A tryptophan on a beta strand marks this site on the target, a DUF3224 domain-containing protein from Pseudonocardiaceae. Around it lie tyrosines, aliphatic side chains and loops bearing acidic residues and a histidine. The binder is a helical miniprotein of 82 residues.

Target sequence: MSTNSYTVTSWDEHVVAGSDTGPHYAHAHATSTYRGVIEGTASVDYLLYYDEATAHGGQRAPGYERVEGSVAGRSGTFVLRHDVAYTANGISDRFTVVPGSATGELAGLEGSGTAASANETVPYTFDYHLPEGGTDSVDPRGGA

Starting binder: SEFREKLRRLVERARRAAERGIKSPEELESFVRSVRREFDDIVENADDEDENTKKVIAFFSRQPLRALLAEMKYELRRREER

The two are predicted to dock like this:
Amino acid sequence: MSTNSYTVTSWDEHVVAGSDTGPHYAHAHATSTYRGVIEGTASVDYLLYYDEATAHGGQRAPGYERVEGSVAGRSGTFVLRHDVAYTANGISDRFTVVPGSATGELAGLEGSGTAASANETVPYTFDYHLPEGGTDSVDPRGGA
Amino acid sequence: SEFREKLRRLVERARRAAERGIKSPEELESFVRSVRREFDDIVENADDEDENTKKVIAFFSRQPLRALLAEMKYELRRREER
Repeated sequence: MSTNSYTVTSWDEHVVAGSDTGPHYAHAHATSTYRGVIEGTASVDYLLYYDEATAHGGQRAPGYERVEGSVAGRSGTFVLRHDVAYTANGISDRFTVVPGSATGELAGLEGSGTAASANETVPYTFDYHLPEGGTDSVDPRGGA
Repeated sequence: SEFREKLRRLVERARRAAERGIKSPEELESFVRSVRREFDDIVENADDEDENTKKVIAFFSRQPLRALLAEMKYELRRREER
């Protein structure tokens, strides 16, 4: 539990519209490695808005992240939708599994979490639900 | 690393300035220019981290700096509108 973290391993950010000296927004593509209840690698794309006149309380960026790996030992891929604040204290994120996005042993995964950090290694929480196992969640096995 | 430490010190300097407050628009403009110049110098001259690592660390320093500078600007404007 204390080992639930991800580390951002690359960050590529480019202005999409506006000017470097005024209001603008940028697209960032980043990669990460997950440890803990989520294990694997991921890539994420954010749209970040920058306006120095209104940034004192922080602003939020939407993003979609595709994770390849496992959740609690079950393998597959899934997509997280992010809502990240970038503030004087670093990042603060709320994220949710996009319904229907999970594949493989993760089919049907639901969940949400939070993350916050001042540096590239980011602790996270993840509250999730996985459907019962594959072959037979009914009678014959004495299901729970 | 020296790169990470230099950026940490820059953010800390901005944080202390935000706590003390900036007295005038001219002082704020000078401070913003100084911080931006130093940030760019640190990133451009760093040779103790690879480029991917530099970009990641720079992001995590740039965002607090932006927020702190914006806080100072907001506080100064609020006092002037009083």

All structures and binding effects described here come from computation, and none has been measured in a laboratory.

The binder's third helix makes most of the initial contact. Its Lys55, Val56 and Phe59 lie against target Trp11, and its Phe60 rests on target Val8, Ile91, Asn119 and Glu120. Further along, the helix passes target Tyr50, Tyr86, Ala88 and His56. From the first helix, binder Arg4 and Arg15 reach target Glu120 and Ala88. In each round, a script makes substitutions in the template, the best design so far, and the result is compared with that template.

Upon I57M and F59I, the complex is predicted to form far less readily. Binder Phe59 packs against target Trp11 and Leu48, whereas the shorter, branched isoleucine reaches only Trp11. Binder position 57 just grazes target Glu120 with either side chain. The missing ring is a plausible cause, though the two substitutions cannot be separated.

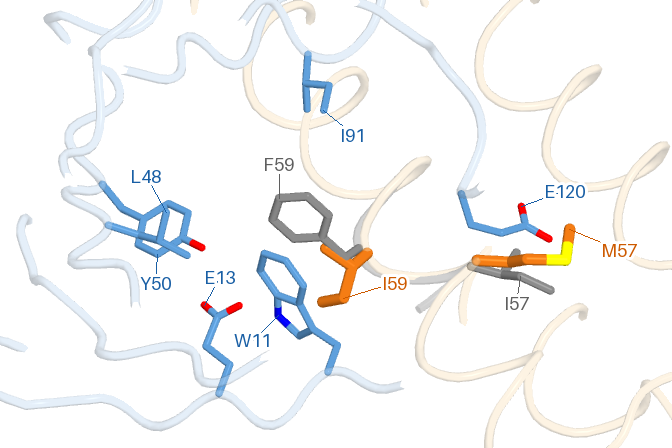
F59I and I57M near target Trp11, Leu48 and Glu120, with old side chains gray, new ones orange and target residues blue. Only one of the repeated predictions is pictured each time, with dashes for its possible hydrogen bonds; the description keeps to bonds found in a majority of the models.

R36G with F60Y sends predicted binding sharply down. Binder Tyr60 keeps the phenylalanine's contacts and adds target Ala118, while position 36, in the second helix, stays clear of the target. Binder Lys73 loses its salt bridge to target Glu52. Glycine may destabilize the helix, or the new hydroxyl may fit poorly.

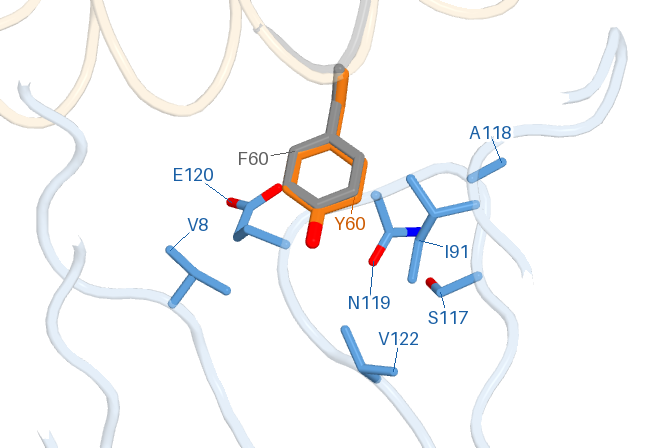
F60Y beside target Val8, Ile91, Ala118 and Glu120.

R4A with F59L is a probable impairment. Alanine cannot keep binder Arg4's salt bridge to target Glu120. Binder Leu59, like isoleucine before it, touches target Trp11 but misses Leu48, which suggests that greasiness alone does not replace the ring.

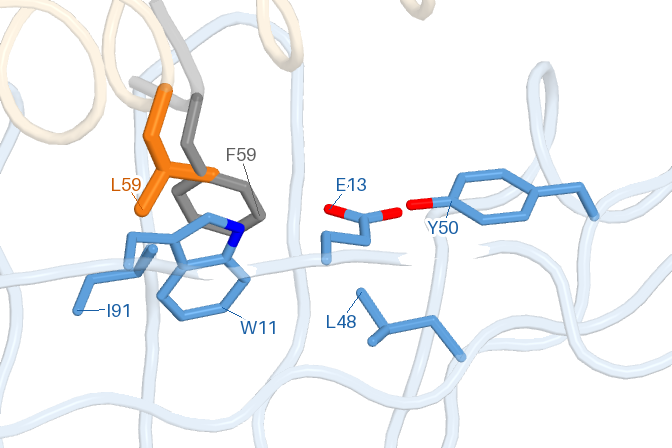
F59L beside target Trp11 and Leu48.

The modeled complex suggests that R4L with E71K loosens binding. The salt bridge to target Glu120 disappears again. Binder Glu71 packs on target His56, but the oppositely charged lysine hardly meets it, so either substitution could be responsible.

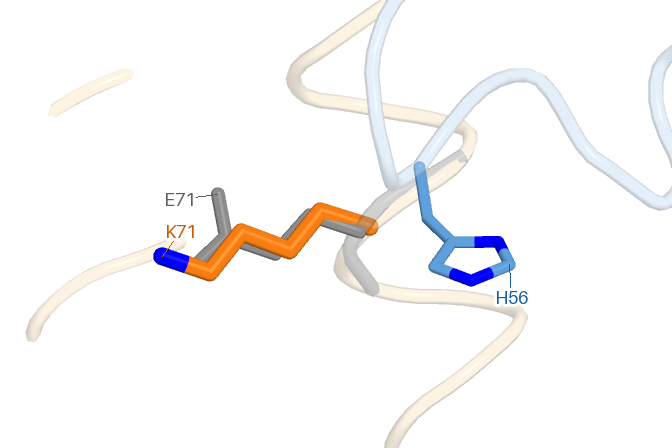
E71K next to target His56.

F59Y with P64E likely makes a much looser binder. Binder Tyr59 stays on target Trp11 and hydrogen bonds to Tyr86, but leaves Leu48. Binder Pro64 packs on target Ala88, while glutamate only brushes that area, where small, uncharged side chains offer it no complementary charge.

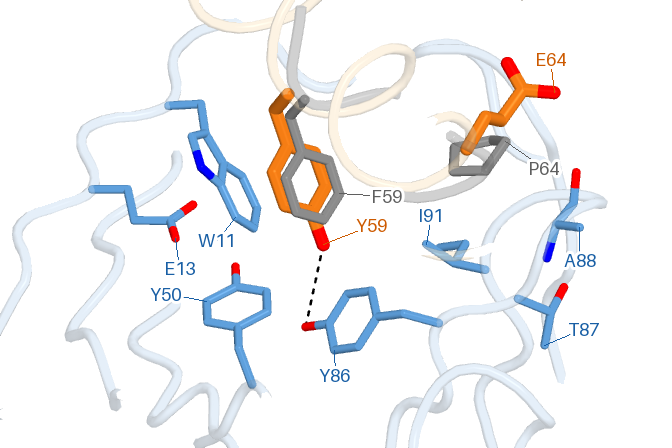
F59Y and P64E near target Trp11, Tyr86 and Ala88.

With F59Y and A70K, the binder is expected to bind less tightly. Binder Tyr59 contacts target Trp11, Tyr86 and Ile91, again without Leu48. Binder position 70 trades packing on target Ala55 and His56 for a salt bridge and a backbone hydrogen bond to target Asp51. Binder Gln63 also loses its hydrogen bond to target Tyr50, and the new polar contacts apparently fail to compensate.

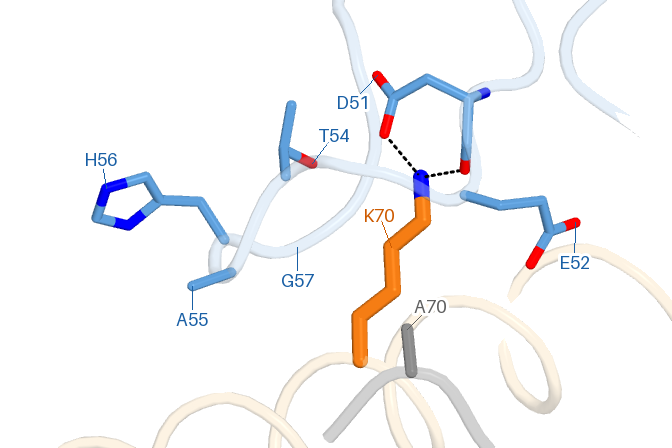
A70K beside target Asp51, Ala55 and His56.

Upon D50P and A67G, the modeled complex forms less readily. Binder position 50 sits in a loop with no lasting target contact. Binder Ala67 packs on target Thr87 and Ala88, but glycine lacks the methyl group and scarcely reaches Ala88. Hydrogen bonds from binder Arg15 and Gln63 vanish too, perhaps because the helix sits differently.

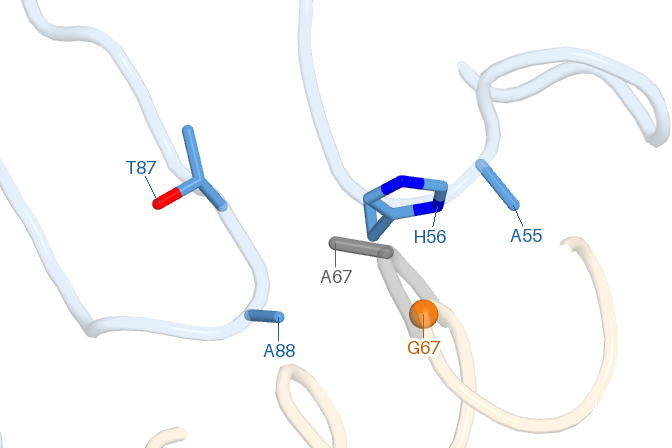
A67G opposite target Thr87 and Ala88.

R4Y with K55V brings predicted binding far down, and the binder has no reliable placement on the target. In the template, binder Arg4 pairs with target Glu120, while binder Lys55 pairs with target Asp12 and lies on Trp11. Neither replacement carries a charge, but the new contacts cannot be read.

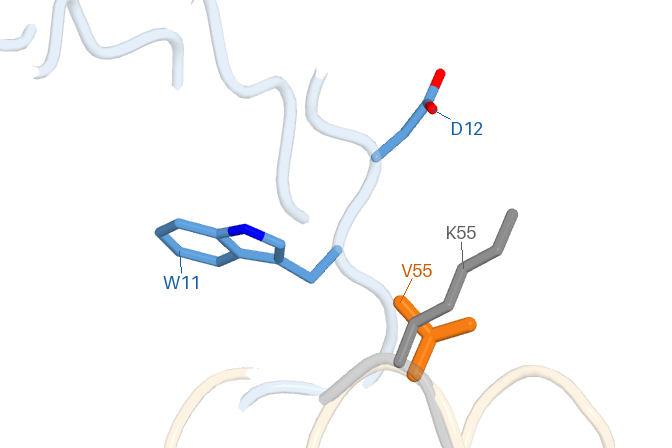
K55V near target Trp11 and Asp12.

P64I with E71D is a probable improvement. Binder Ile64 keeps the proline's contact with target Ala88 and extends to Gly90 and Ala118, small residues that leave room for a branched hydrophobe. Replacing proline may also steady the helix. Binder Asp71 turns the glutamate's packing into hydrogen bonds with target His56 and the backbone of Gly57, and binder Arg62 gains a salt bridge to target Glu13. The benefit belongs to the pair, and this design becomes the template.

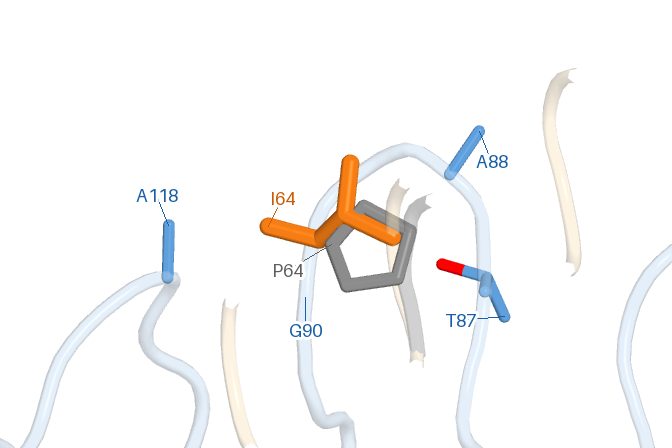
P64I against target Ala88, Gly90 and Ala118.

Modeling suggests that N52L with F60H loosens binding relative to this new template. Binder Leu52 extends the asparagine's contact with target Ser10 to Val8 and Thr9. The smaller, more polar histidine at binder position 60 holds target Ile91 and Ala118 but lets go of Asn119 and Glu120, a loss that may outweigh the gain.

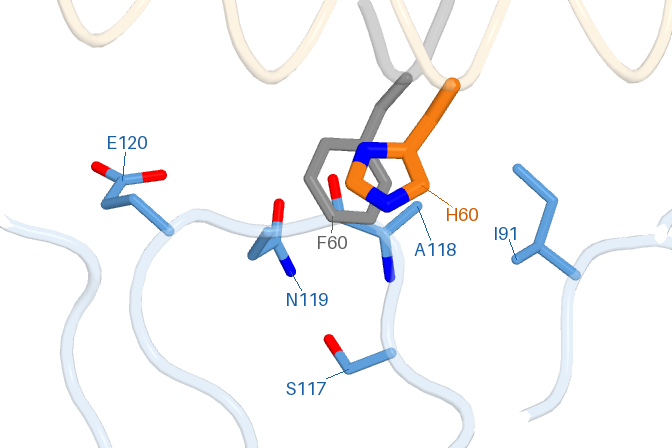
F60H beside target Ile91, Ala118, Asn119 and Glu120.

R4Y with F60Y likely gives a looser binder. Binder Tyr60 touches the same target residues as phenylalanine. Binder Tyr4 only skims target Asn119, making the lost Glu120 salt bridge the visible difference, though a cost from the hydroxyl at position 60 remains possible.

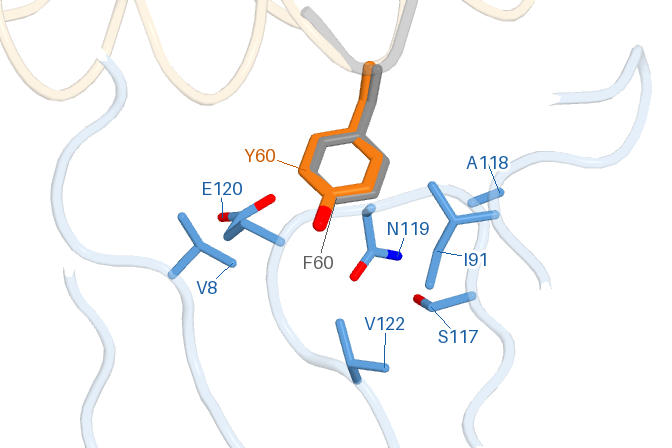
F60Y among target Ile91, Ala118, Asn119 and Glu120.

With V56A and I64W, the binder is expected to bind far less tightly, and no dependable arrangement of the complex emerges. In the template, binder Val56 nestles among target Val8, Ser10, Trp11 and Glu120. Alanine could leave a gap there, while tryptophan could be too bulky for the space that binder Ile64 fills.

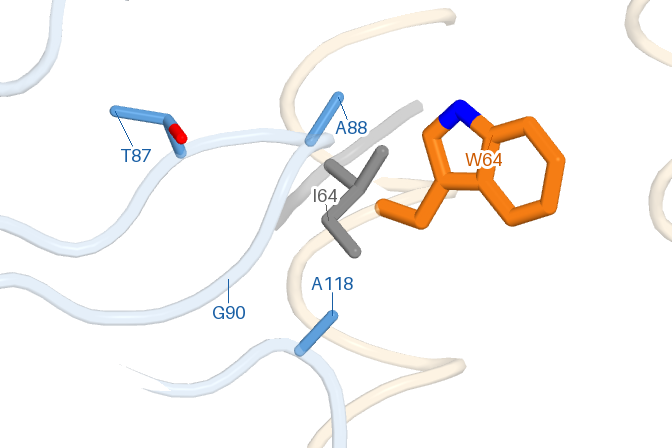
I64W near target Ala88, Gly90 and Ala118.

Upon F59Y and F60K, the complex is predicted to form less readily. Binder Tyr59 contacts target Val8 and Trp11, giving up Leu48 and Tyr86, both of which phenylalanine touches in this template. Binder Lys60 makes only glancing contacts, even with the acidic target Glu120, so charge seems a poor exchange for a broad ring.

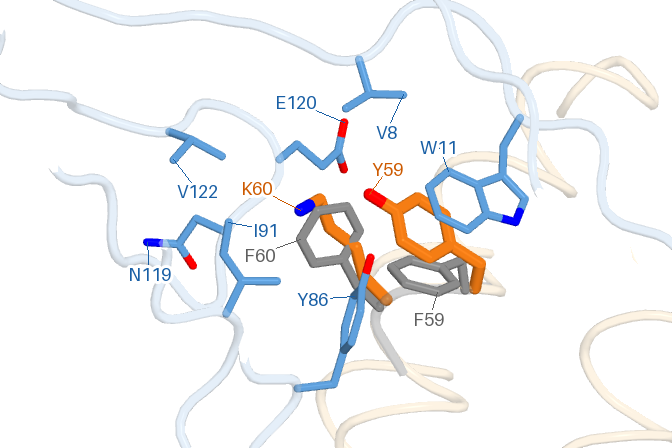
F60K and F59Y near target Val8, Trp11, Ile91 and Glu120.

F60M with A67L sends computed binding steeply down. Binder Met60 retains target Ile91 and Ala118 but loses Asn119 and Glu120. Binder Leu67 adds target Ala55 and Tyr86 to the alanine's contacts. More contact need not mean a better fit, since leucine may crowd a spot where the helix runs close to the target.

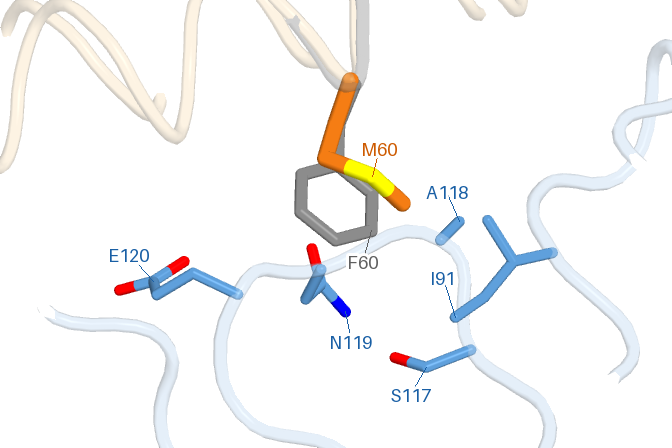
F60M beside target Ile91, Ala118, Asn119 and Glu120.

R15A with F59I is a probable impairment. Alanine removes binder Arg15's hydrogen bond to the backbone of target Ala88. Binder Ile59 again reaches only target Trp11, leaving Leu48 and Tyr86. Either loss could matter.

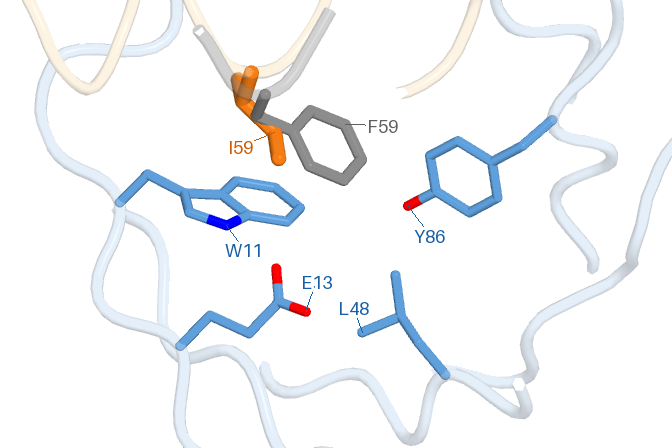
F59I near target Trp11, Leu48 and Tyr86.

The modeled complex suggests that K55V with A67T leaves binding about the same, and the template stays. Binder Lys55 is only marginally in contact by now, and valine packs on target Trp11. Binder Thr67 keeps the alanine's contacts with target Thr87 and Ala88, while binder Arg62 loses its salt bridge to target Glu13. Both substitutions appear tolerable here, unless their effects cancel.

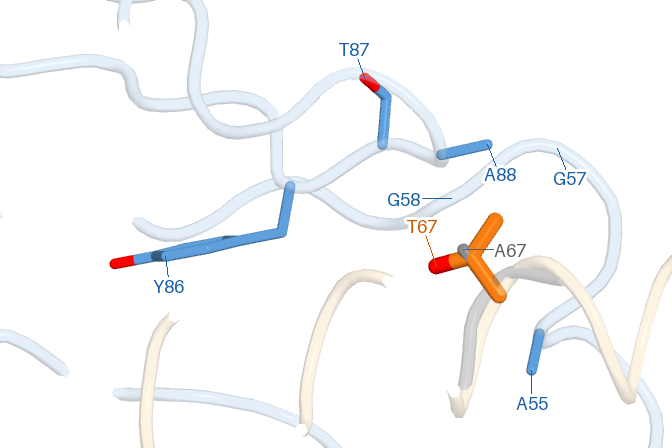
A67T against target Thr87 and Ala88.

F59M with F60T likely makes the binder looser. Binder Met59 keeps only target Trp11, and binder Thr60 keeps target Ala118 and Asn119 while losing Ile91 and Glu120. Neither the flexible chain nor the short polar one seems to cover the surface as a phenyl ring does.

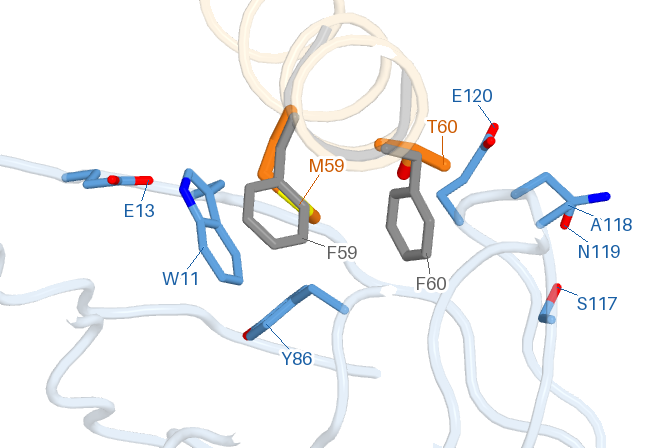
F60T and F59M near target Trp11, Tyr86, Ala118 and Asn119.

With A58E and Q63I, the binder is expected to bind more tightly. Binder position 58 has no persistent target contact before or after. Binder Ile63 gives up the glutamine's hydrogen bond to target Tyr50, stays on Tyr86 and adds Gly90. Nonpolar packing may be worth more here than that bond, although an indirect contribution from Glu58 cannot be excluded. Both substitutions enter the template.

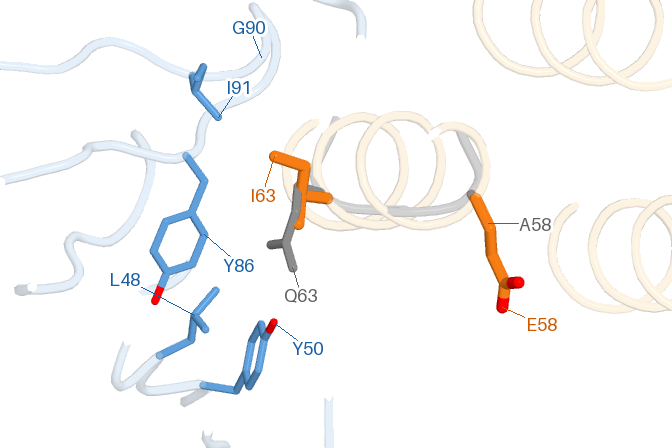
Q63I and A58E, with target Tyr50, Tyr86 and Gly90.

Upon R4L and F60N, the complex is predicted to form far less readily, and the binder's position becomes uncertain. Leucine cannot form binder Arg4's salt bridge, and the small, polar asparagine probably cannot cover target Ile91 and its neighbors as binder Phe60 does.

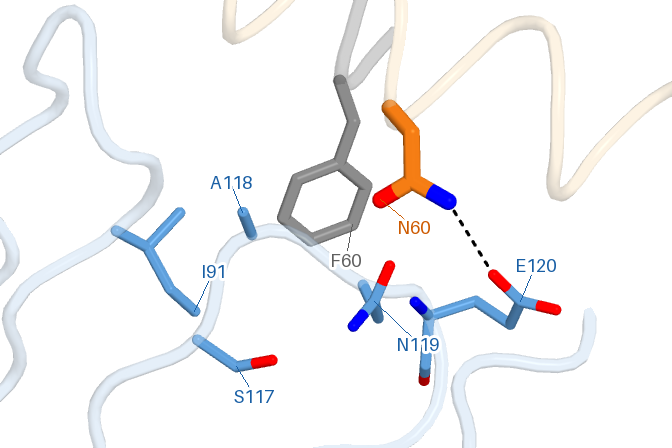
F60N near target Ile91, Ala118, Asn119 and Glu120.

The best design overall carries A58E, Q63I, P64I and E71D. It is predicted to bind better than the starting binder, and its interface is modeled with confidence.

Final binder: SEFREKLRRLVERARRAAERGIKSPEELESFVRSVRREFDDIVENADDEDENTKKVIEFFSRIILRALLADMKYELRRREER

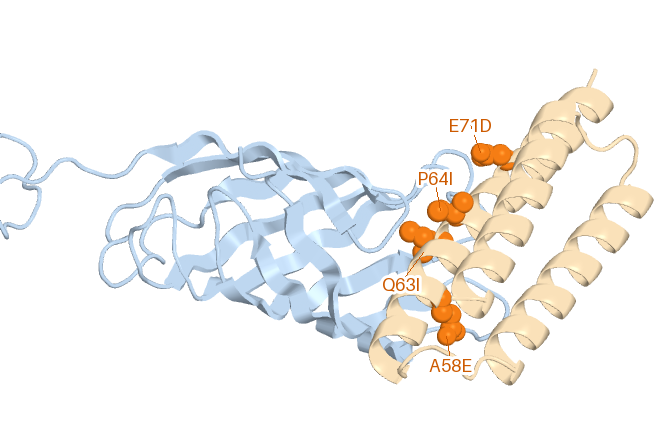
The final complex, with the target pale blue, the binder pale orange and the side chains that differ from the start as orange spheres.

The predictions favor a helix with a hydrophobic center and polar contacts around it. Because substitutions always come in pairs, preferences at single positions are inferences. Phenylalanine is favored at binder position 59, against target Trp11 and Leu48, and at position 60, against target Ile91 and Ala118 through Glu120. Every design that replaces either ring fares worse, even with tyrosine. Binder Val56 adjoins these rings, and isoleucines at 63 and 64 extend the packing over target Tyr86, Ala88, Gly90 and Ala118. Binder position 67 appears to suit a small side chain, alanine or threonine.

At the edges, the predictions favor binder Arg4 paired with target Glu120, Arg15 bonded to the backbone of target Ala88, and Asp71 bonded to target His56 and Gly57. Binder Arg62 adds polar contacts with target Glu13 and Tyr50. The choices associated with weaker predicted binding include removing the charge at binder position 4, alanine at 15 or 56, glutamate or tryptophan at 64, glycine or leucine at 67, and lysine at 70 or 71.